Q: The target is a gamma-glutamylcyclotransferase from Eubacteriales, and the binder is a three-helix miniprotein of 66 residues.
Target sequence: MAERYYLAYGSNLNIQQMGLRCPFALPIGTVQLHGYELVFKGSKTGSYLTIQEREDSSVPAAVWRVTSVDEARLDRYEGYPRFYYKKPVEVNVLDRWQEKNRILTAFVYVMREYRPYGLPSPEYVEVCRKGYMDFDLDLGELGKALERTREEMRKNERG
Starting binder, the first baseline: MSILQKMVKFLKKMLKSKNPEDKKKYMKLFIKNQADYLKENGIDPNDPDFKEVVRLAEELSKRLKQ

Predicted complex (target, then binder):
Amino acid sequence: MAERYYLAYGSNLNIQQMGLRCPFALPIGTVQLHGYELVFKGSKTGSYLTIQEREDSSVPAAVWRVTSVDEARLDRYEGYPRFYYKKPVEVNVLDRWQEKNRILTAFVYVMREYRPYGLPSPEYVEVCRKGYMDFDLDLGELGKALERTREEMRKNERG
Amino acid sequence: MSILQKMVKFLKKMLKSKNPEDKKKYMKLFIKNQADYLKENGIDPNDPDFKEVVRLAEELSKRLKQ
Repeated sequence: MAERYYLAYGSNLNIQQMGLRCPFALPIGTVQLHGYELVFKGSKTGSYLTIQEREDSSVPAAVWRVTSVDEARLDRYEGYPRFYYKKPVEVNVLDRWQEKNRILTAFVYVMREYRPYGLPSPEYVEVCRKGYMDFDLDLGELGKALERTREEMRKNERG
Repeated sequence: MSILQKMVKFLKKMLKSKNPEDKKKYMKLFIKNQADYLKENGIDPNDPDFKEVVRLAEELSKRLKQ
């Protein structure tokens, strides 16, 4: 069975949720995804984390090793390819199992850019917050994503 | 009992449990066995227990509605 590396920056940082969504996914370690920033975007039914290009910014993330069965389930949960699409990124991860740095090509889900900015439900934020805690990531980055999204929404109201 | 069989067992107990504290207990046991399984080599997708884990995890995941 083919295995790939998956970079998670949202609700799939939550180990309990990921454990049921992708029962054979293994957490490898954490990285900073350089050249991107976190925002919330979505549709009328809800808003979720995505990344967008931003020079001099980074996004805290985790790398999972996933099977083809796991990836098929992720594609369904993410609404690939209509809601999120996939792109490759190269990352340098400290592999928690081998206790050494590894340069890996991972795929990351990116929400279609035309989706409007929008604020998430409190429930979604809590899932992501627990995921941040699970991987010991900086919770301040999640707060910055919320504020950045609010700022973008204020711009659109005036336009 | 193999690690996969233990994983199946705890997923079934989670599905059947009506007590939230028992669901939490079985979830923790499932995650522990999942980690133990994944540290080893080789995944056999033809193993009936592998297929059962996939089926049960899918069912539980749908109930989360996230």
All structures and binding effects here are computed by a structure prediction model that judges the interface; none is measured. Trial 1 combines Q34E on helix 2 with I43K in the loop after it. What happens?

A: The pair is predicted to be severely damaging, so the baseline stays as it is. In the baseline, the binder's Q34 side chain hydrogen-bonds to the backbone of target G19 and P23 and packs against P23, while I43 only grazes target E3, F24 and T67. With both mutations, the model no longer places the binder with confidence. Each mutation introduces a charge where there was none, which may be the problem, but the trial cannot say which matters more.

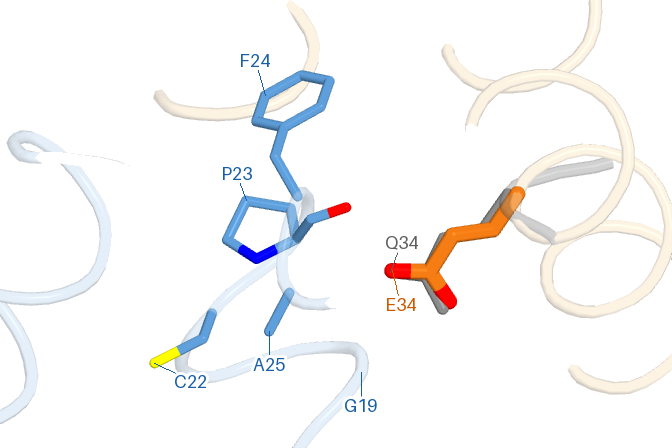
Close-up of Q34E laid onto the earlier design's pose, with the old side chain in gray, the new one in orange and target residues G19, C22, P23, F24 and A25 in blue. Here and below, any dashes link polar atoms that lie close in one sampled model; the text goes by what most predictions agree on, which may be fewer bonds.

Q: Trial 2 is M14Q, on helix 1. How does a polar side chain do there?

A: Predicted binding is reduced, and M14 is kept. M14 only brushes target L20, and Q14 has no steady contact with the target at all. Elsewhere, F50 loses M1 and S61 loses its packing on L20, while I43 picks up M1. Swapping a greasy side chain for a polar one beside a leucine probably costs something, though the original contact is slight.

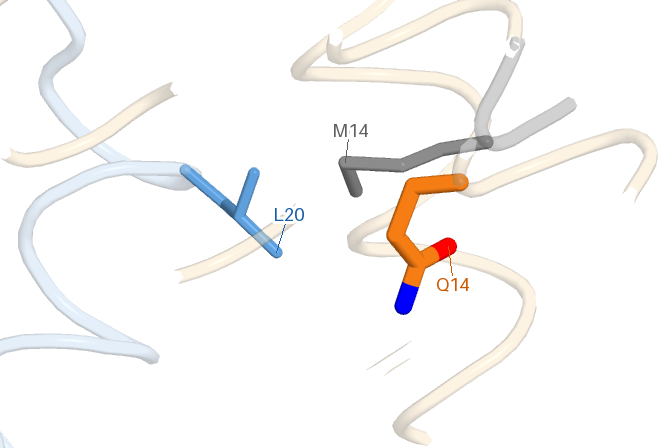
Close-up of M14Q near target residue L20.

Q: Trial 3 is A57K, in the middle of helix 3. Is there room for a lysine?

A: Apparently not: the mutation is predicted to destabilize the complex badly, and the baseline is unchanged. The binder's A57 packs on target L20 and P23, and its backbone hydrogen-bonds to R73. With K57 the model finds no reliable placement for the binder. A long, charged side chain likely suits this small, greasy contact poorly.

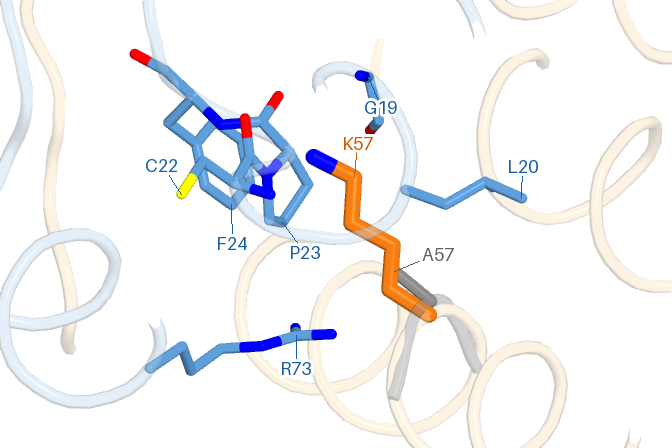
Close-up of A57K laid onto the earlier design's pose, with target residues G19, L20, C22, P23, F24 and R73.

Q: Trial 4 pairs M14L on helix 1 with I43L in the loop. Both keep the side chains hydrophobic. Does that matter?

A: The pair is predicted to be tolerated, with binding about level, so it is not carried forward. L14 has no steady contact with the target, while L43 now packs on target T67. In exchange, F50 loses V69 and S61 loses its hydrogen bond to Y77. Set beside M14Q, this suggests that position 14 accepts a hydrophobic residue more readily than a polar one.

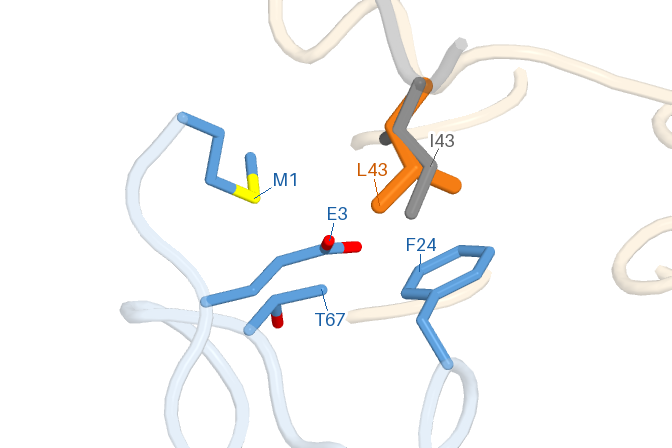
Close-up of I43L with target residues M1, E3, F24 and T67.

Q: Trial 5 combines K39Q on helix 2 with E58D on helix 3. What does the shorter acid do?

A: Predicted binding is essentially unchanged, and the baseline stands. Q39 still packs on target W97, as K39 does. E58 forms salt bridges with target R73 and R76; D58 keeps only the one to R73. Several contacts shift elsewhere: I31 gains I15 and L38 gains A25, but L4 loses F24, F30 loses L20 and F50 loses M1. Keeping the negative charge opposite R73 may be enough here.

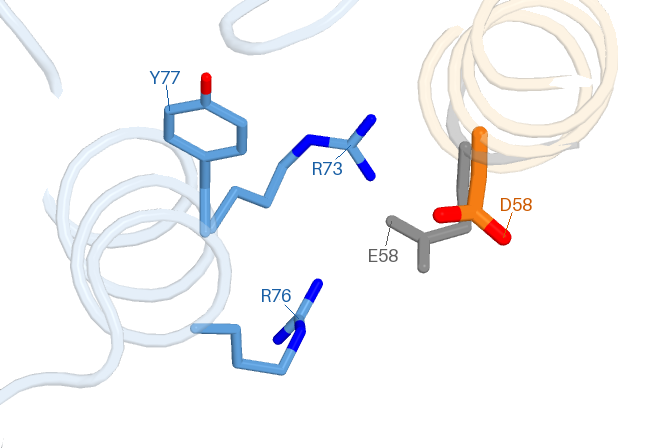
Close-up of E58D with target residues R73, R76 and Y77.

Q: Trial 6 tries K39S on helix 2 together with L64V near the end of helix 3. Does the interface miss the longer side chains?

A: Hardly: the modelled interaction is about as strong as before, and the baseline remains. S39 gives up the packing on target W97, and V64 loses the light touch that L64 has on L20. F30, F50 and the backbone of V54 also lose contacts, with L20, M1 and R73 respectively. The contacts alone would suggest a penalty, and they do not explain why none appears.

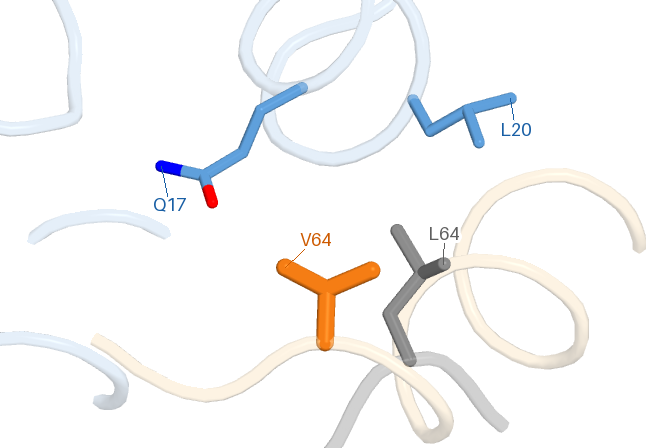
Close-up of L64V with target residues Q17 and L20.

Q: Trial 7 is Y37F on helix 2, which removes only a hydroxyl. Is it neutral?

A: No, predicted affinity falls, and Y37 is retained. Both tyrosine and phenylalanine pack on target F24, yet the binder's modelled pose shifts. The hydroxyl is the only thing removed, so it presumably matters, but it has no listed contact with the target that would show how.

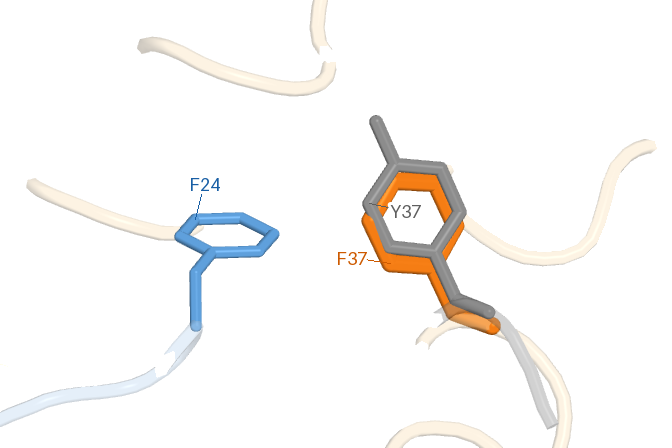
Close-up of Y37F with target residue F24.

Q: Trial 8 changes two neighbours on helix 2, L38V and K39R. What is the effect?

A: Together they are predicted to be advantageous, and the design carrying both becomes the new baseline. V38 keeps the packing of L38 on target F24 and L26, and its backbone gains a hydrogen bond to R65. R39 still packs on W97 and now reaches L26 too. M7, on helix 1, also settles on F24. The longer arginine plausibly helps, but the two mutations are not separated.

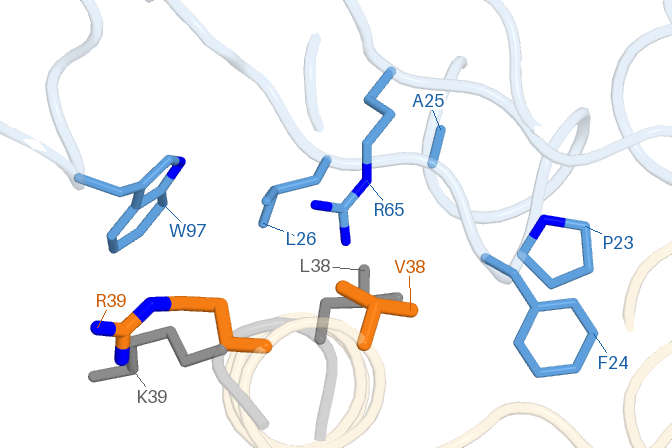
Close-up of L38V and K39R with target residues P23, F24, A25, L26, R65 and W97.

Q: On that baseline, trial 9 makes two changes on helix 3, F50V and L64I. Is losing the aromatic ring a problem?

A: Not by the model's account: the pair is predicted to stabilize the complex, and both mutations are carried forward. F50 packs on target M1, F24 and V69, while V50 keeps only F24. I64 touches L20 more lightly than L64 does, and V54 loses F24. Against those losses, I43 now packs on F24 and T67. The smaller valine may ease that rearrangement, though the credit is shared with L64I.

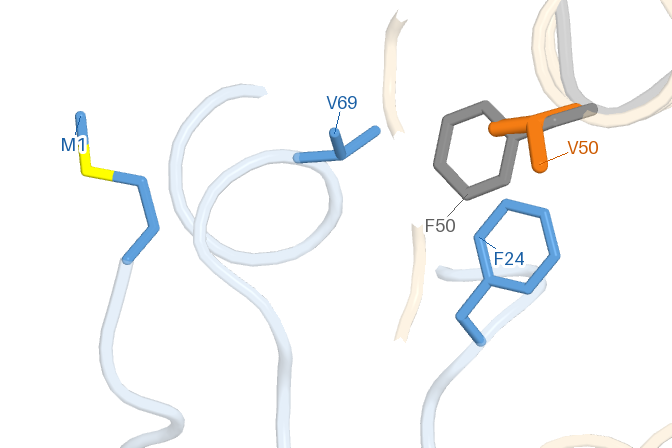
Close-up of F50V with target residues M1, F24 and V69.

Q: Trial 10 is R39E, reversing the charge at a position that has just changed. What follows?

A: The modelled interaction gets much weaker, and R39 stays. E39 still packs on target W97 but loses L26, while L4 gains F24. The shorter side chain may account for the lost packing. That seems too little to explain so large a drop, since the earlier K39S, paired with L64V, lost W97 at no predicted cost.

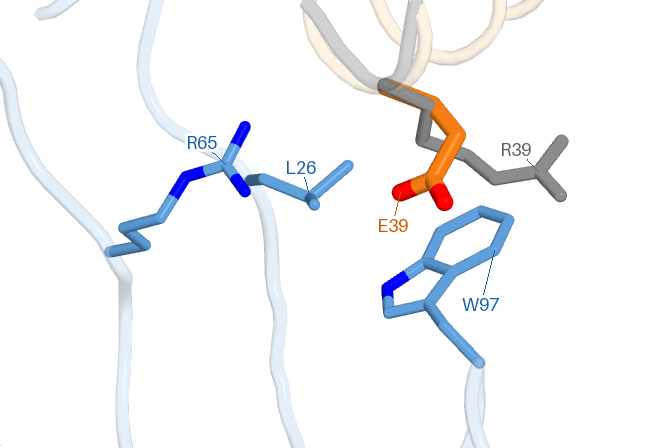
Close-up of R39E with target residues L26, R65 and W97.

Q: Trial 11 joins R39F on helix 2 to V54M on helix 3. Do larger hydrophobic side chains help?

A: This combination is predicted to be damaging, so neither mutation is kept. F39 packs on target W97 but not L26. M54 gains a good deal, packing on P23, F24, V69 and R73, with a backbone hydrogen bond to R73, and L4 gains F24. More contact does not bring better predicted binding here, and the contacts do not show why.

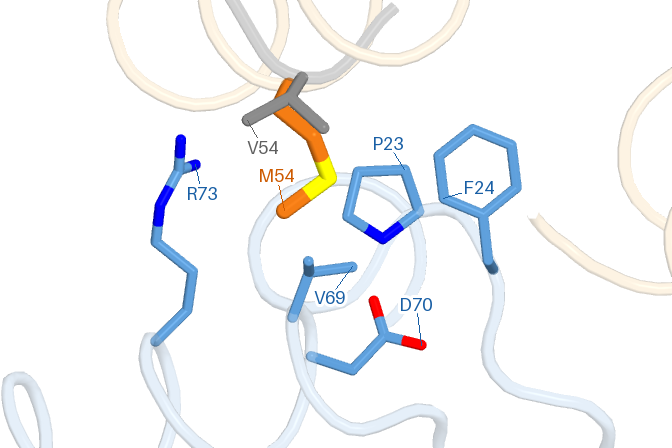
Close-up of V54M with target residues P23, F24, V69, D70 and R73.

Q: Trial 12 is A35W, on helix 2, replacing a very small side chain with a very large one. Does it fit?

A: It does: predicted affinity rises, and A35W joins the baseline. A35 barely meets target L26 and W97, whereas W35 packs on I15, L26, P27 and W97. V54 also regains F24. As the only mutation in the trial, it earns the credit, probably because a broad aromatic side chain covers a hydrophobic patch that alanine leaves largely untouched.

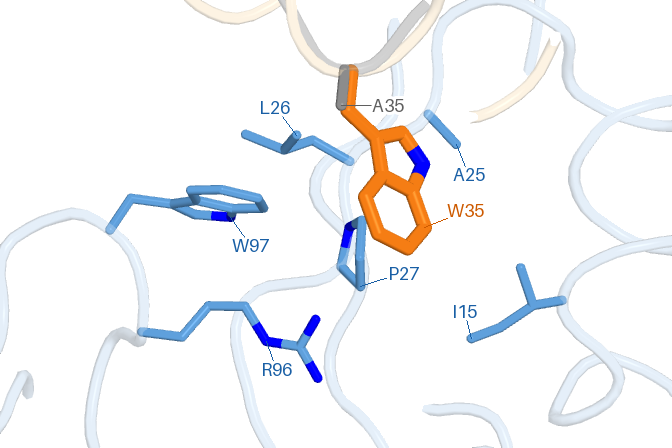
Close-up of A35W with target residues I15, A25, L26, P27, R96 and W97.

Q: Trial 13 pairs I43T in the loop with Q66M at the C-terminal end. What do they do?

A: Predicted binding is unchanged, and the baseline is kept. T43 holds on to target F24 but drops T67. M66 packs on Q16 and Q17, where Q66 only grazes E123. L4 and Y37 gain F24 while V54 loses it. The gains and losses may simply offset each other.

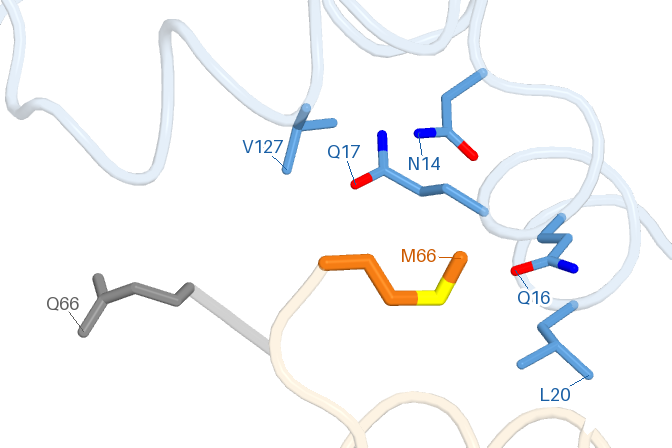
Close-up of Q66M, with the old binder laid onto the new pose and target residues N14, Q16, Q17, L20 and V127.

Q: Trial 14 is I43V alone. Does trimming the side chain slightly make a difference?

A: No real difference is predicted; the mutation is tolerated but not adopted. V43 packs on target F24 and T67 just as I43 does, which fits two side chains so alike in size and polarity. Y37 gains F24 and V54 loses it.

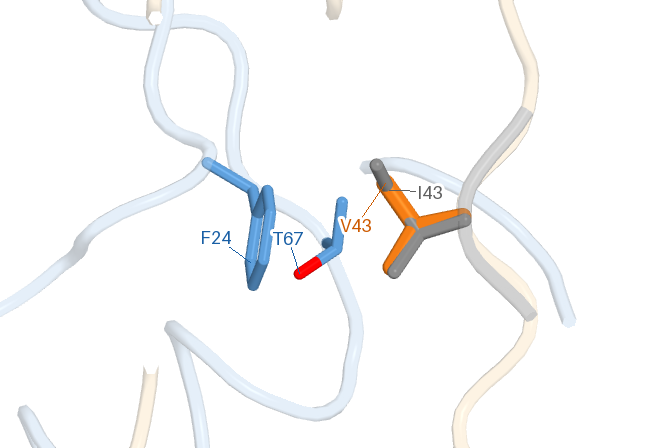
Close-up of I43V with target residues F24 and T67.

Q: Trial 15 combines V38I on helix 2 with A57R on helix 3. How does the complex respond?

A: It is predicted to be strongly destabilized, and the baseline does not move. V38 packs on target F24 and L26 with a backbone hydrogen bond to R65, and A57 packs on L20 and P23. With both replaced, the binder's placement is no longer reliable. A57K alone does the same, so the bulky, charged R57 is the likelier cause, though V38I is not tested separately.

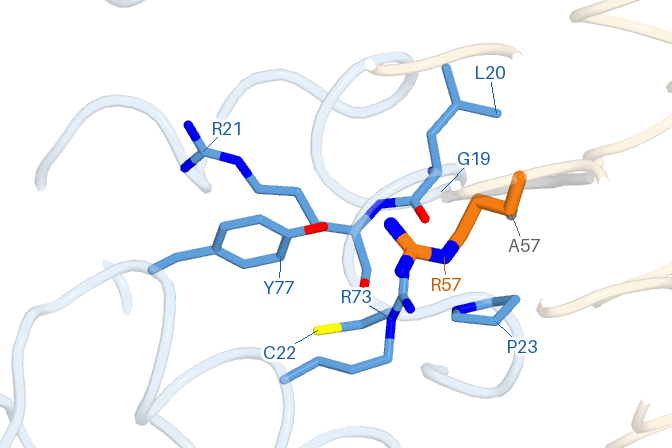
Close-up of A57R laid onto the earlier design's pose, with target residues G19, L20, R21, C22, P23, R73 and Y77.

Q: Trial 16 makes two changes on helix 3, V50L and E58P. Can the helix take them?

A: Predicted binding is sharply reduced, and both are dropped. L50 keeps the packing on target F24. P58 still packs on R73 but cannot form the salt bridge E58 makes there, and P45 and V53 lose their contacts with M1, P23 and F24. Proline also tends to disrupt helices, so E58P is the natural suspect, though the pair is untested apart.

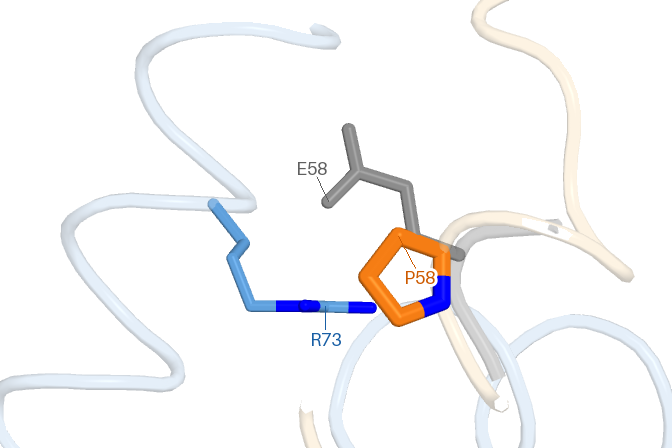
Close-up of E58P with target residue R73.

Q: Trial 17 joins L4W on helix 1 to S61A on helix 3. Does another tryptophan pay off?

A: Not in this pairing, which is predicted to be highly damaging; the baseline stays. W4 packs on target F24, which L4 barely reaches. A61 packs on L20 but loses the hydrogen bond from S61 to Y77, and I64 gains L20. That lost bond is a weak explanation, because it also disappears in trial 4 without a predicted cost. The contacts leave the size of the fall unexplained.

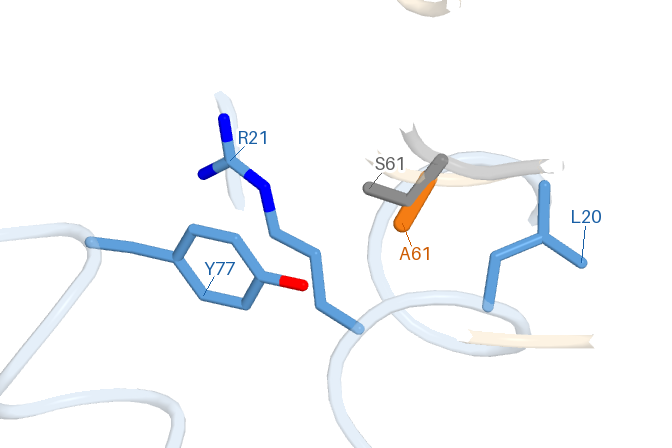
Close-up of S61A with target residues L20, R21 and Y77.

Q: Which design is the best overall, then, and what does this target want from a binder?

A: The best is the baseline set by trial 12, which carries A35W, L38V, K39R, F50V and L64I and is predicted to bind far better than the starting design.
Final sequence: MSILQKMVKFLKKMLKSKNPEDKKKYMKLFIKNQWDYVRENGIDPNDPDVKEVVRLAEELSKRIKQ

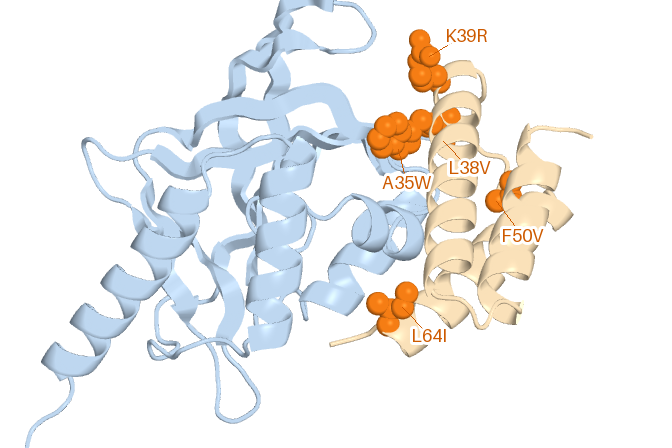
The whole final complex, with the target in pale blue, the binder in pale orange and the side chains that differ from the start as orange spheres.

The predictions favor a largely hydrophobic face built around target L20, P23, F24, L26 and W97. On helix 2, a large aromatic at 35 is the clearest gain, covering I15, L26, P27 and W97. Position 34 should probably keep its neutral glutamine, which hydrogen-bonds to the backbone of G19 and P23, and position 37 its tyrosine. Valine at 38 and arginine at 39 do well together; glutamate at 39 is best avoided.

On helix 3, position 57 should stay small, since lysine fails alone and arginine fails in a pair. Position 58 wants an acid facing R73, and proline there looks risky. Valine at 50 serves well alongside isoleucine at 64. In the loop, position 43 is forgiving: leucine, threonine and valine all pass, though only valine is tested alone, and lysine appears only in a failed pair. On helix 1, position 14 seems to prefer a hydrophobic residue to glutamine.

The wider lesson is that adding contacts is not enough. V54M and L4W both gain packing within pairs that are predicted to bind worse, whereas F50V gives up packing within a pair that is predicted to bind better.